# Side-chain swaps in a minibinder against a Cytophagia aldolase

Target sequence: MTSQLIEATVQSIEQSAIVPVFYHDDADICLSVLKVCHQAGVKVFEFTNRGAAALKNFEVLQNYAAQHPDLLLGIGTILSTEESKTFLSKGARFVVSPALIPSMCAIQANSYTPWIPGCGTVTEVVKAKELGARLIKVFPGNVLGPAFVSAVRAILPEVKLMPTGGVEPTINNLTAWFDAGVVAVGMGSQLFTKELISKQDWSGMEKRVKDTLSMINQIKN

Starting binder sequence: MSKIEILRKIIKKLEKIYKDDESLRELIEAIKDQIDKHDDPDDDAIYNQISQLISFVIYLAKQKNK

The target was the bifunctional 4-hydroxy-2-oxoglutarate aldolase/2-dehydro-3-deoxy-phosphogluconate aldolase from Cytophagia, possibly just one domain of it. The site took in the target's N-terminal helix (Q4, L5, A8, S12), the strand residue L72, loops bearing P69, D70, R93 and Y112, and helical residues such as Q62 and L88. The 66-residue minibinder met it with its second and third helices.

All structures and binding outcomes here were predicted by computer, and none was measured. Each candidate was built on and compared with the template, meaning the best design up to that point. Swaps always refer to binder residues.

## 1. A45F and F56S

For A45F with F56S, predicted binding was much lower. Both positions were on the third helix, where A45 had only grazed target S89 and F56 had nestled among target A8, S12, L72 and R93. The candidate could not be placed reliably on the target. Losing a large nonpolar ring was a plausible cause, though the added bulk at 45 could have contributed.

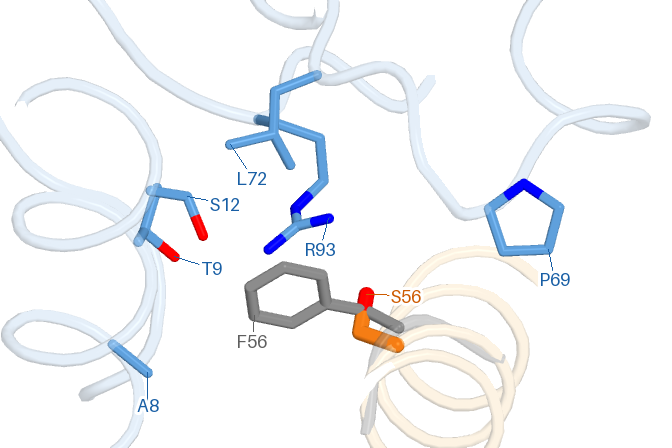
F56S laid onto the earlier pose near target A8, S12, L72 and R93, with the old side chain gray, the new one orange and target residues blue. Each close-up shows one of several predicted models, with close polar atoms joined by dashes; the text goes by what most predictions agree on, which may be fewer bonds.

## 2. L27M

Checked in silico, L27M looked like a binding upgrade. On the second helix, methionine lay against target Q4, L5 and A8, just as leucine had. Its longer, flexible chain may have let the helix settle differently: binder S23 gained a hydrogen bond to target Q4, and binder A30 and D33 engaged target Y112. Binder Q34 and Q49 gave up their original hydrogen bonds, and I31 eased away from target L5. L27M went into the template.

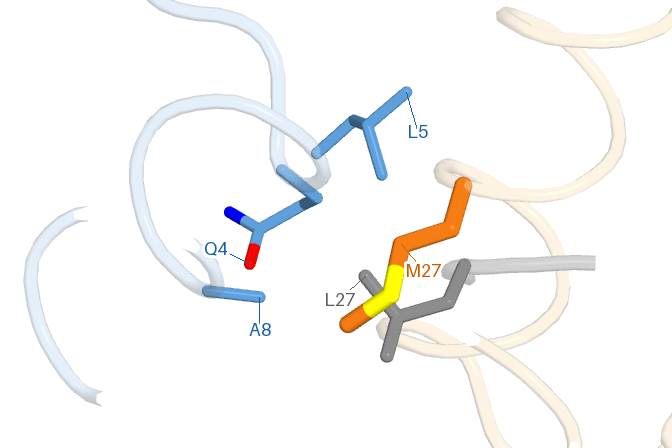
L27M beside target Q4, L5 and A8.

## 3. I31R and L60A

On this prediction, I31R with L60A would make binding far weaker. I31, on the second helix, had just brushed target L5, and L60, on the third, had brushed target A8 and S12. No dependable binding pose emerged. Such light contacts hardly explained the loss, so a charge in a greasy spot or poorer packing between the binder's own helices may have been responsible.

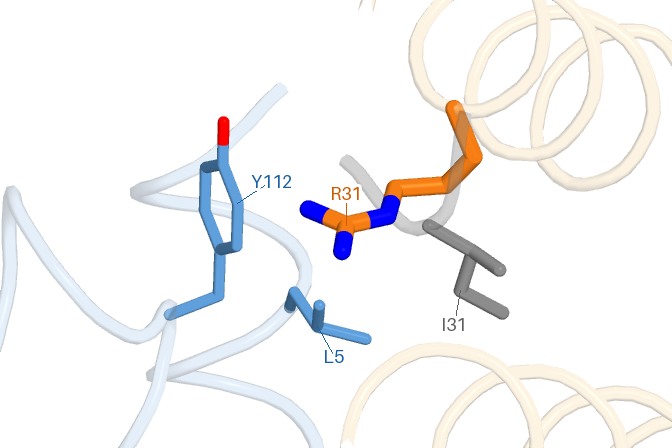
I31R with target L5 and Y112.

## 4. A30R and F56L

The variant with A30R and F56L was modelled as a badly compromised binder, with no trustworthy pose. A30 had sat against target L5 and Y112, and F56 against target L5, A8, L72 and R93. Arginine might have crowded the first spot, and leucine might have underfilled the second, but the pair could not be separated.

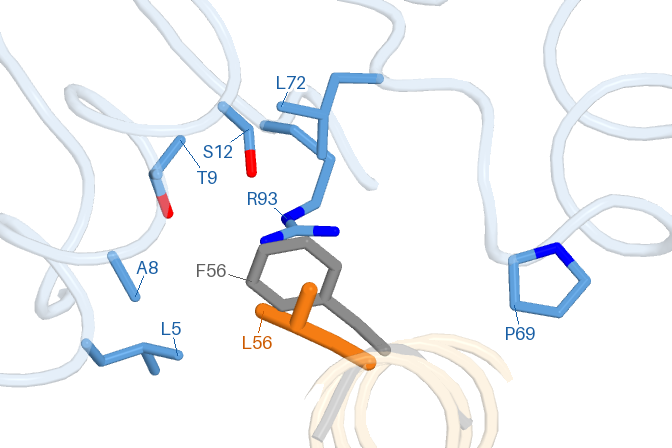
F56L laid onto the earlier pose among target L5, A8, L72 and R93.

## 5. K37M and F56R

The binder bearing K37M and F56R was predicted to engage the target far less tightly than the template. Methionine could not make the hydrogen bond that K37, on the second helix, had donated to the backbone of target N110. Arginine at 56 put a positive charge on a largely nonpolar patch beside the target's own R93. Either could have hurt, and where this candidate would sit was left uncertain.

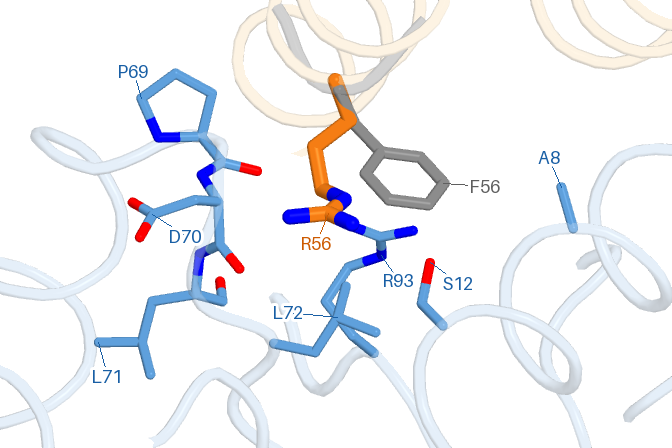
F56R laid onto the earlier pose near target A8, L72 and R93.

## 6. F56W and V57F

With F56W and V57F, computed binding suffered. Tryptophan kept target A8, L72 and R93 but traded L5 for T9. V57 had skimmed target L5, while F57 found no lasting partner. Nearby, binder Q49 lost its hold on target S89 and G91, and binder L53 left target R93. The combined bulk may have nudged the third helix out of place.

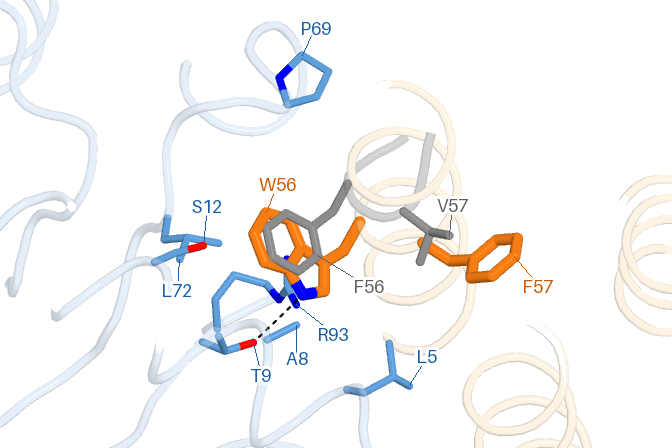
F56W and V57F near target L5, A8, T9, L72 and R93.

## 7. Y59V

For Y59V, predicted binding was sharply lower. Y59, late in the third helix, had rested on the target loop at P69 and D70, whereas valine only grazed P69. Aromatic rings stack well against proline, and a short, branched side chain probably could not cover the same surface.

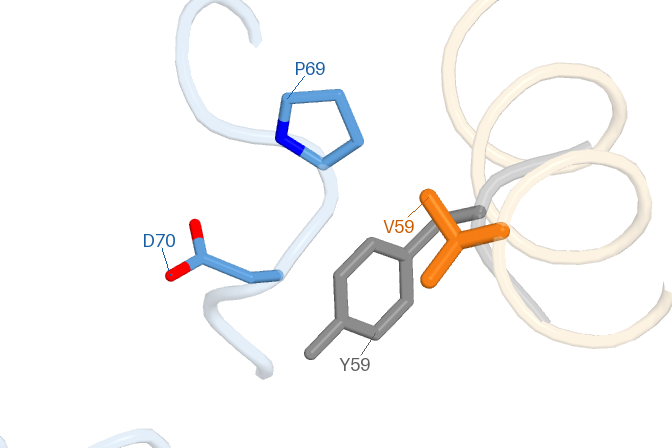
Y59V facing target P69 and D70.

## 8. Y59L

In silico, Y59L looked like a binding downgrade, though a milder one than valine. Leucine still reached both target P69 and D70. Reach alone was evidently not enough, which suggested that tyrosine's broad, flat face mattered too.

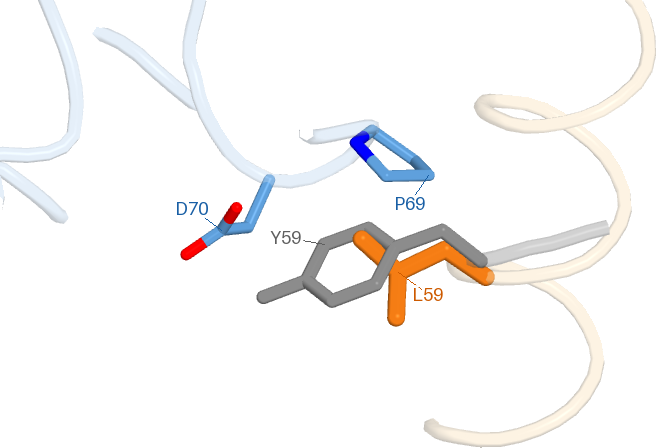
Y59L next to target P69 and D70.

## 9. Q52E

By this prediction, Q52E would weaken binding. Q52, on the third helix, had hydrogen-bonded to target Q62 and leaned on target A66. Glutamate kept the Q62 bond but exchanged A66 for G91. Contacts shuffled elsewhere too, with binder Q34 replacing K37 at the backbone of target N110 and binder A30 leaving target L5. A charged group that only accepts hydrogen bonds may have suited this spot less well than a neutral amide.

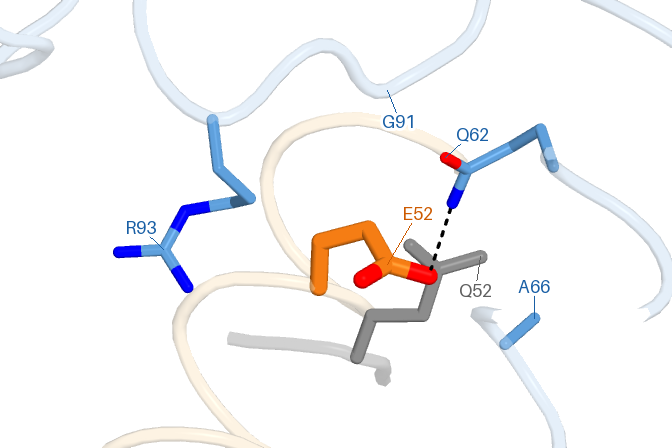
Q52E among target Q62, A66, G91 and R93.

## 10. Q52S

Variant Q52S behaved as a poorer binder in the model. Serine made only glancing contact with target Q62, without glutamine's hydrogen bond or its contact with A66. Binder Q49 also lost its bond to the backbone of target S89. Serine was polar but apparently too short to span the gap.

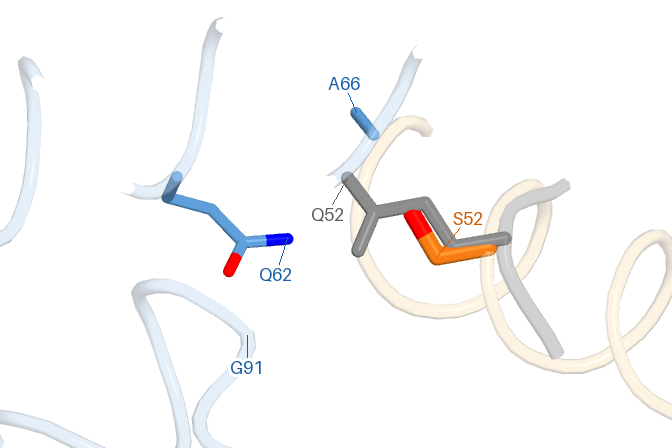
Q52S with target Q62, A66 and G91.

## 11. A30F

The binder bearing A30F was expected to hold the target much less tightly than the template. Phenylalanine kept alanine's partners, target L5 and Y112, and added S111. New hydrogen bonds appeared at target Q4, L88 and G91, but binder D33 lost target Y112 and binder Q34 came off target S111. The ring likely wedged into a space suited to a small side chain, and the added contacts did not compensate.

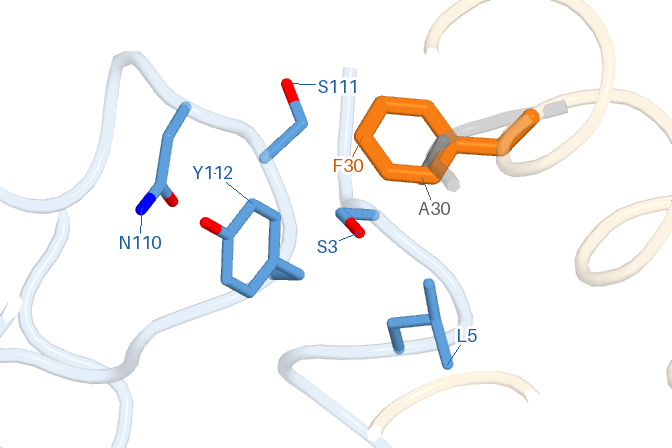
A30F near target L5, S111 and Y112.

## 12. Y59R

With Y59R, modelled binding suffered heavily. Arginine hydrogen-bonded to the backbone of target P69 and lay against D70, which might seem a good match for an acidic loop. It no longer rested on the proline as tyrosine had, however, and the polar contact seemed a poor substitute.

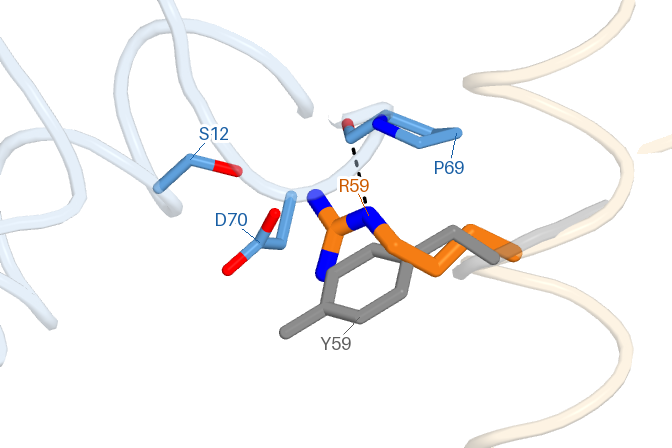
Y59R near target S12, P69 and D70.

## 13. S23K and Y59N

For S23K with Y59N, computed binding was lower. S23, early in the second helix, had hydrogen-bonded to target Q4, which lysine merely brushed. Asparagine at 59 stayed on target P69 but lost D70. Both positions gave something up, so this candidate alone could not assign the blame.

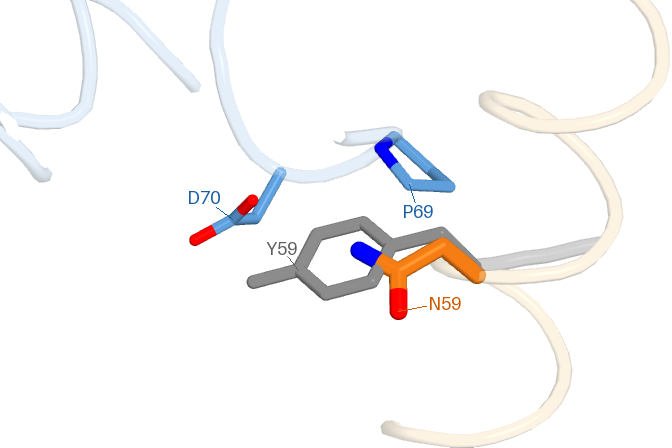
Y59N, from the double swap, beside target P69 and D70.

## 14. L60I

Checked computationally, L60I looked like a wash. Leucine had skimmed target A8 and S12, and isoleucine skimmed only S12. This fringe position seemed tolerant of a similarly sized hydrophobic residue. The template kept leucine.

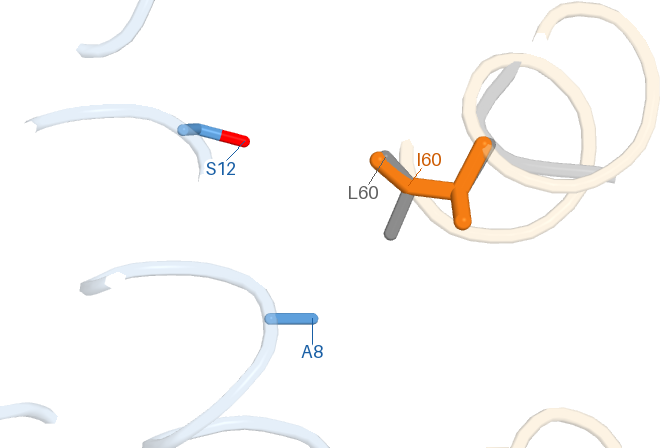
L60I near target A8 and S12.

## 15. Y59N

On this prediction, Y59N alone would make binding far weaker. The small amide left target P69 and only brushed D70, again pointing to the value of tyrosine's ring. The drop was larger than with S23K present, so lysine may have cushioned it, though its faint contact with target Q4 did not explain how.

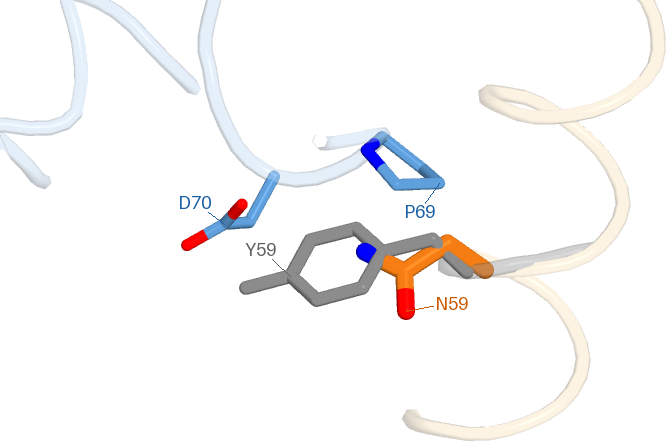
Y59N alone, facing target P69 and D70.

## 16. Q34H and L53Q

The variant with Q34H and L53Q was modelled as an improved binder. On the second helix, histidine lay against target S111 and Y112, as glutamine had. On the third, Q53 kept leucine's contact with target L5, left R93 and gained a hydrogen bond to the backbone of target S111.

Binder K37, A45 and Q49 picked up contacts with target Y112, S89 and L88, respectively. Binder M27 and A30 slipped off target L5, and D33 lost its bond to target Y112. An amide may have suited the boundary between nonpolar surface and exposed backbone, but neither swap was tested alone. Both joined the template.

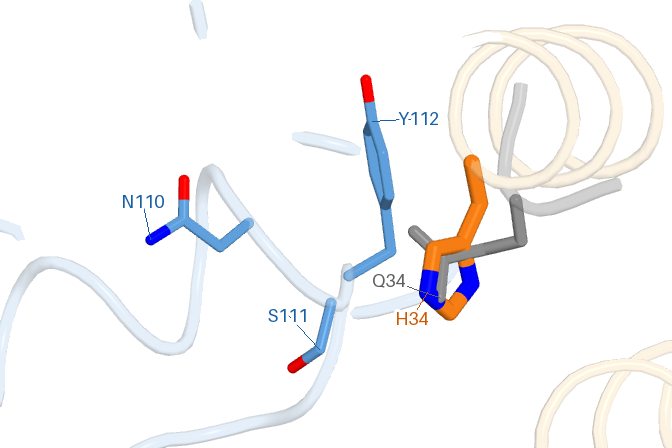
Q34H beside target N110, S111 and Y112.

## 17. Q52N and S55K

The binder bearing Q52N and S55K was predicted to engage the target more tightly than the template. Asparagine kept the hydrogen bond to target Q62 and exchanged contact with A66 for a bond to the backbone of target G91. One turn along, lysine kept serine's contact with target P69 and reached the backbone of A66.

Binder M27 returned to target L5, D33 regained its bond to target Y112, and H34 bonded to the backbone of target S111. Binder K37 left target Y112, and Q49 lost its bond to target L88. The new backbone bonds plausibly helped, with the credit belonging to the pair. Both swaps were carried forward.

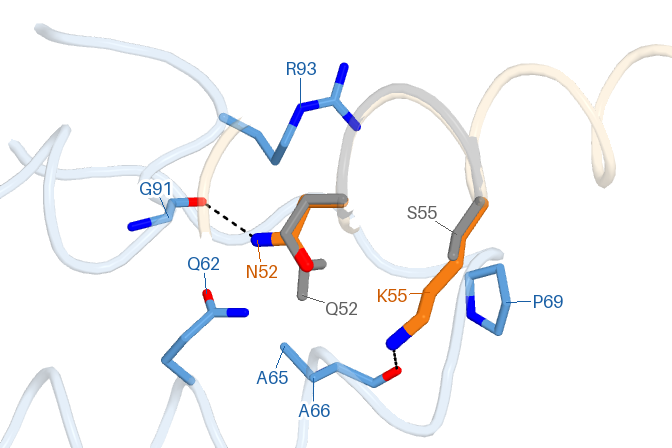
Q52N and S55K among target Q62, A66, P69 and G91.

## 18. I28V and A45G

With I28V and A45G, computed binding was essentially unaffected. Position 28, on the second helix, made no sustained target contact with either side chain. A45 had rested on target S89, while glycine only grazed L88 and S89. Neither trimmed group seemed to contribute much, and the template stayed as it was.

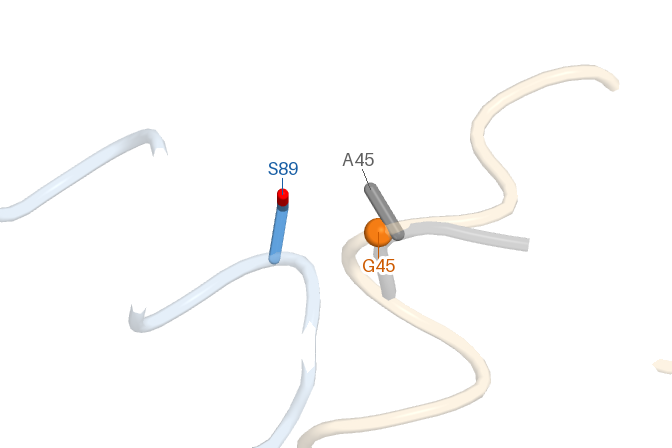
A45G beside target S89.

## The resulting design

Candidate 17 was the best overall, carrying L27M, Q34H, Q52N, L53Q and S55K. Its predicted binding was far better than the starting design's, and its interface was modelled with confidence.

Final binder sequence: MSKIEILRKIIKKLEKIYKDDESLREMIEAIKDHIDKHDDPDDDAIYNQISNQIKFVIYLAKQKNK

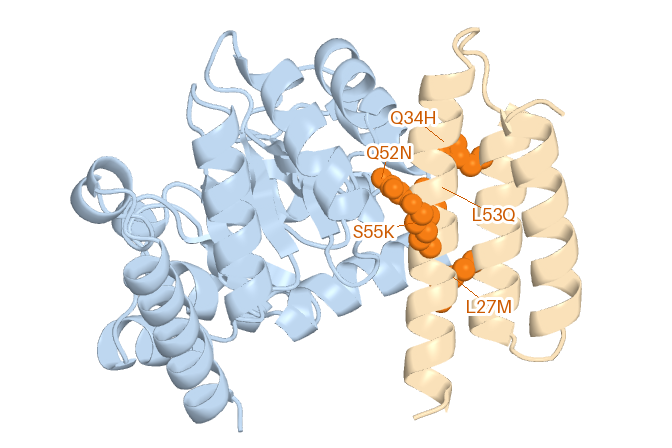
The final complex, with the target pale blue, the binder pale orange and side chains that differ from the start as orange spheres.

## What this target wanted from a binder

The predictions favored a nonpolar center with aromatic anchors. Binder F56 covered target L5, A8, T9, S12, L72 and R93, and every candidate replacing it lost ground, although each carried a second swap. The evidence was more direct for binder Y59 on target P69 and D70, where valine, leucine, arginine and asparagine all fell short. On the second helix, the favored choices were methionine at 27 against the target's N-terminal helix and a small alanine at 30 beside target L5 and Y112.

Around that center, the predictions favored hydrogen bonds, many to the target's backbone. Binder H34 with Q53 addressed target S111, while N52 with K55 addressed target Q62, G91 and A66, each supported only as a pair. Binder S23, D33, K37 and N48 completed the rim at target Q4, Y112, A109 and S89.

The changes to avoid, by these predictions, were losing the ring at 59, adding bulk at 30, putting glutamate or serine at 52 and, less certainly, replacing F56 or combining I31R with L60A. Conservative swaps at 28, 45 and 60 made little difference.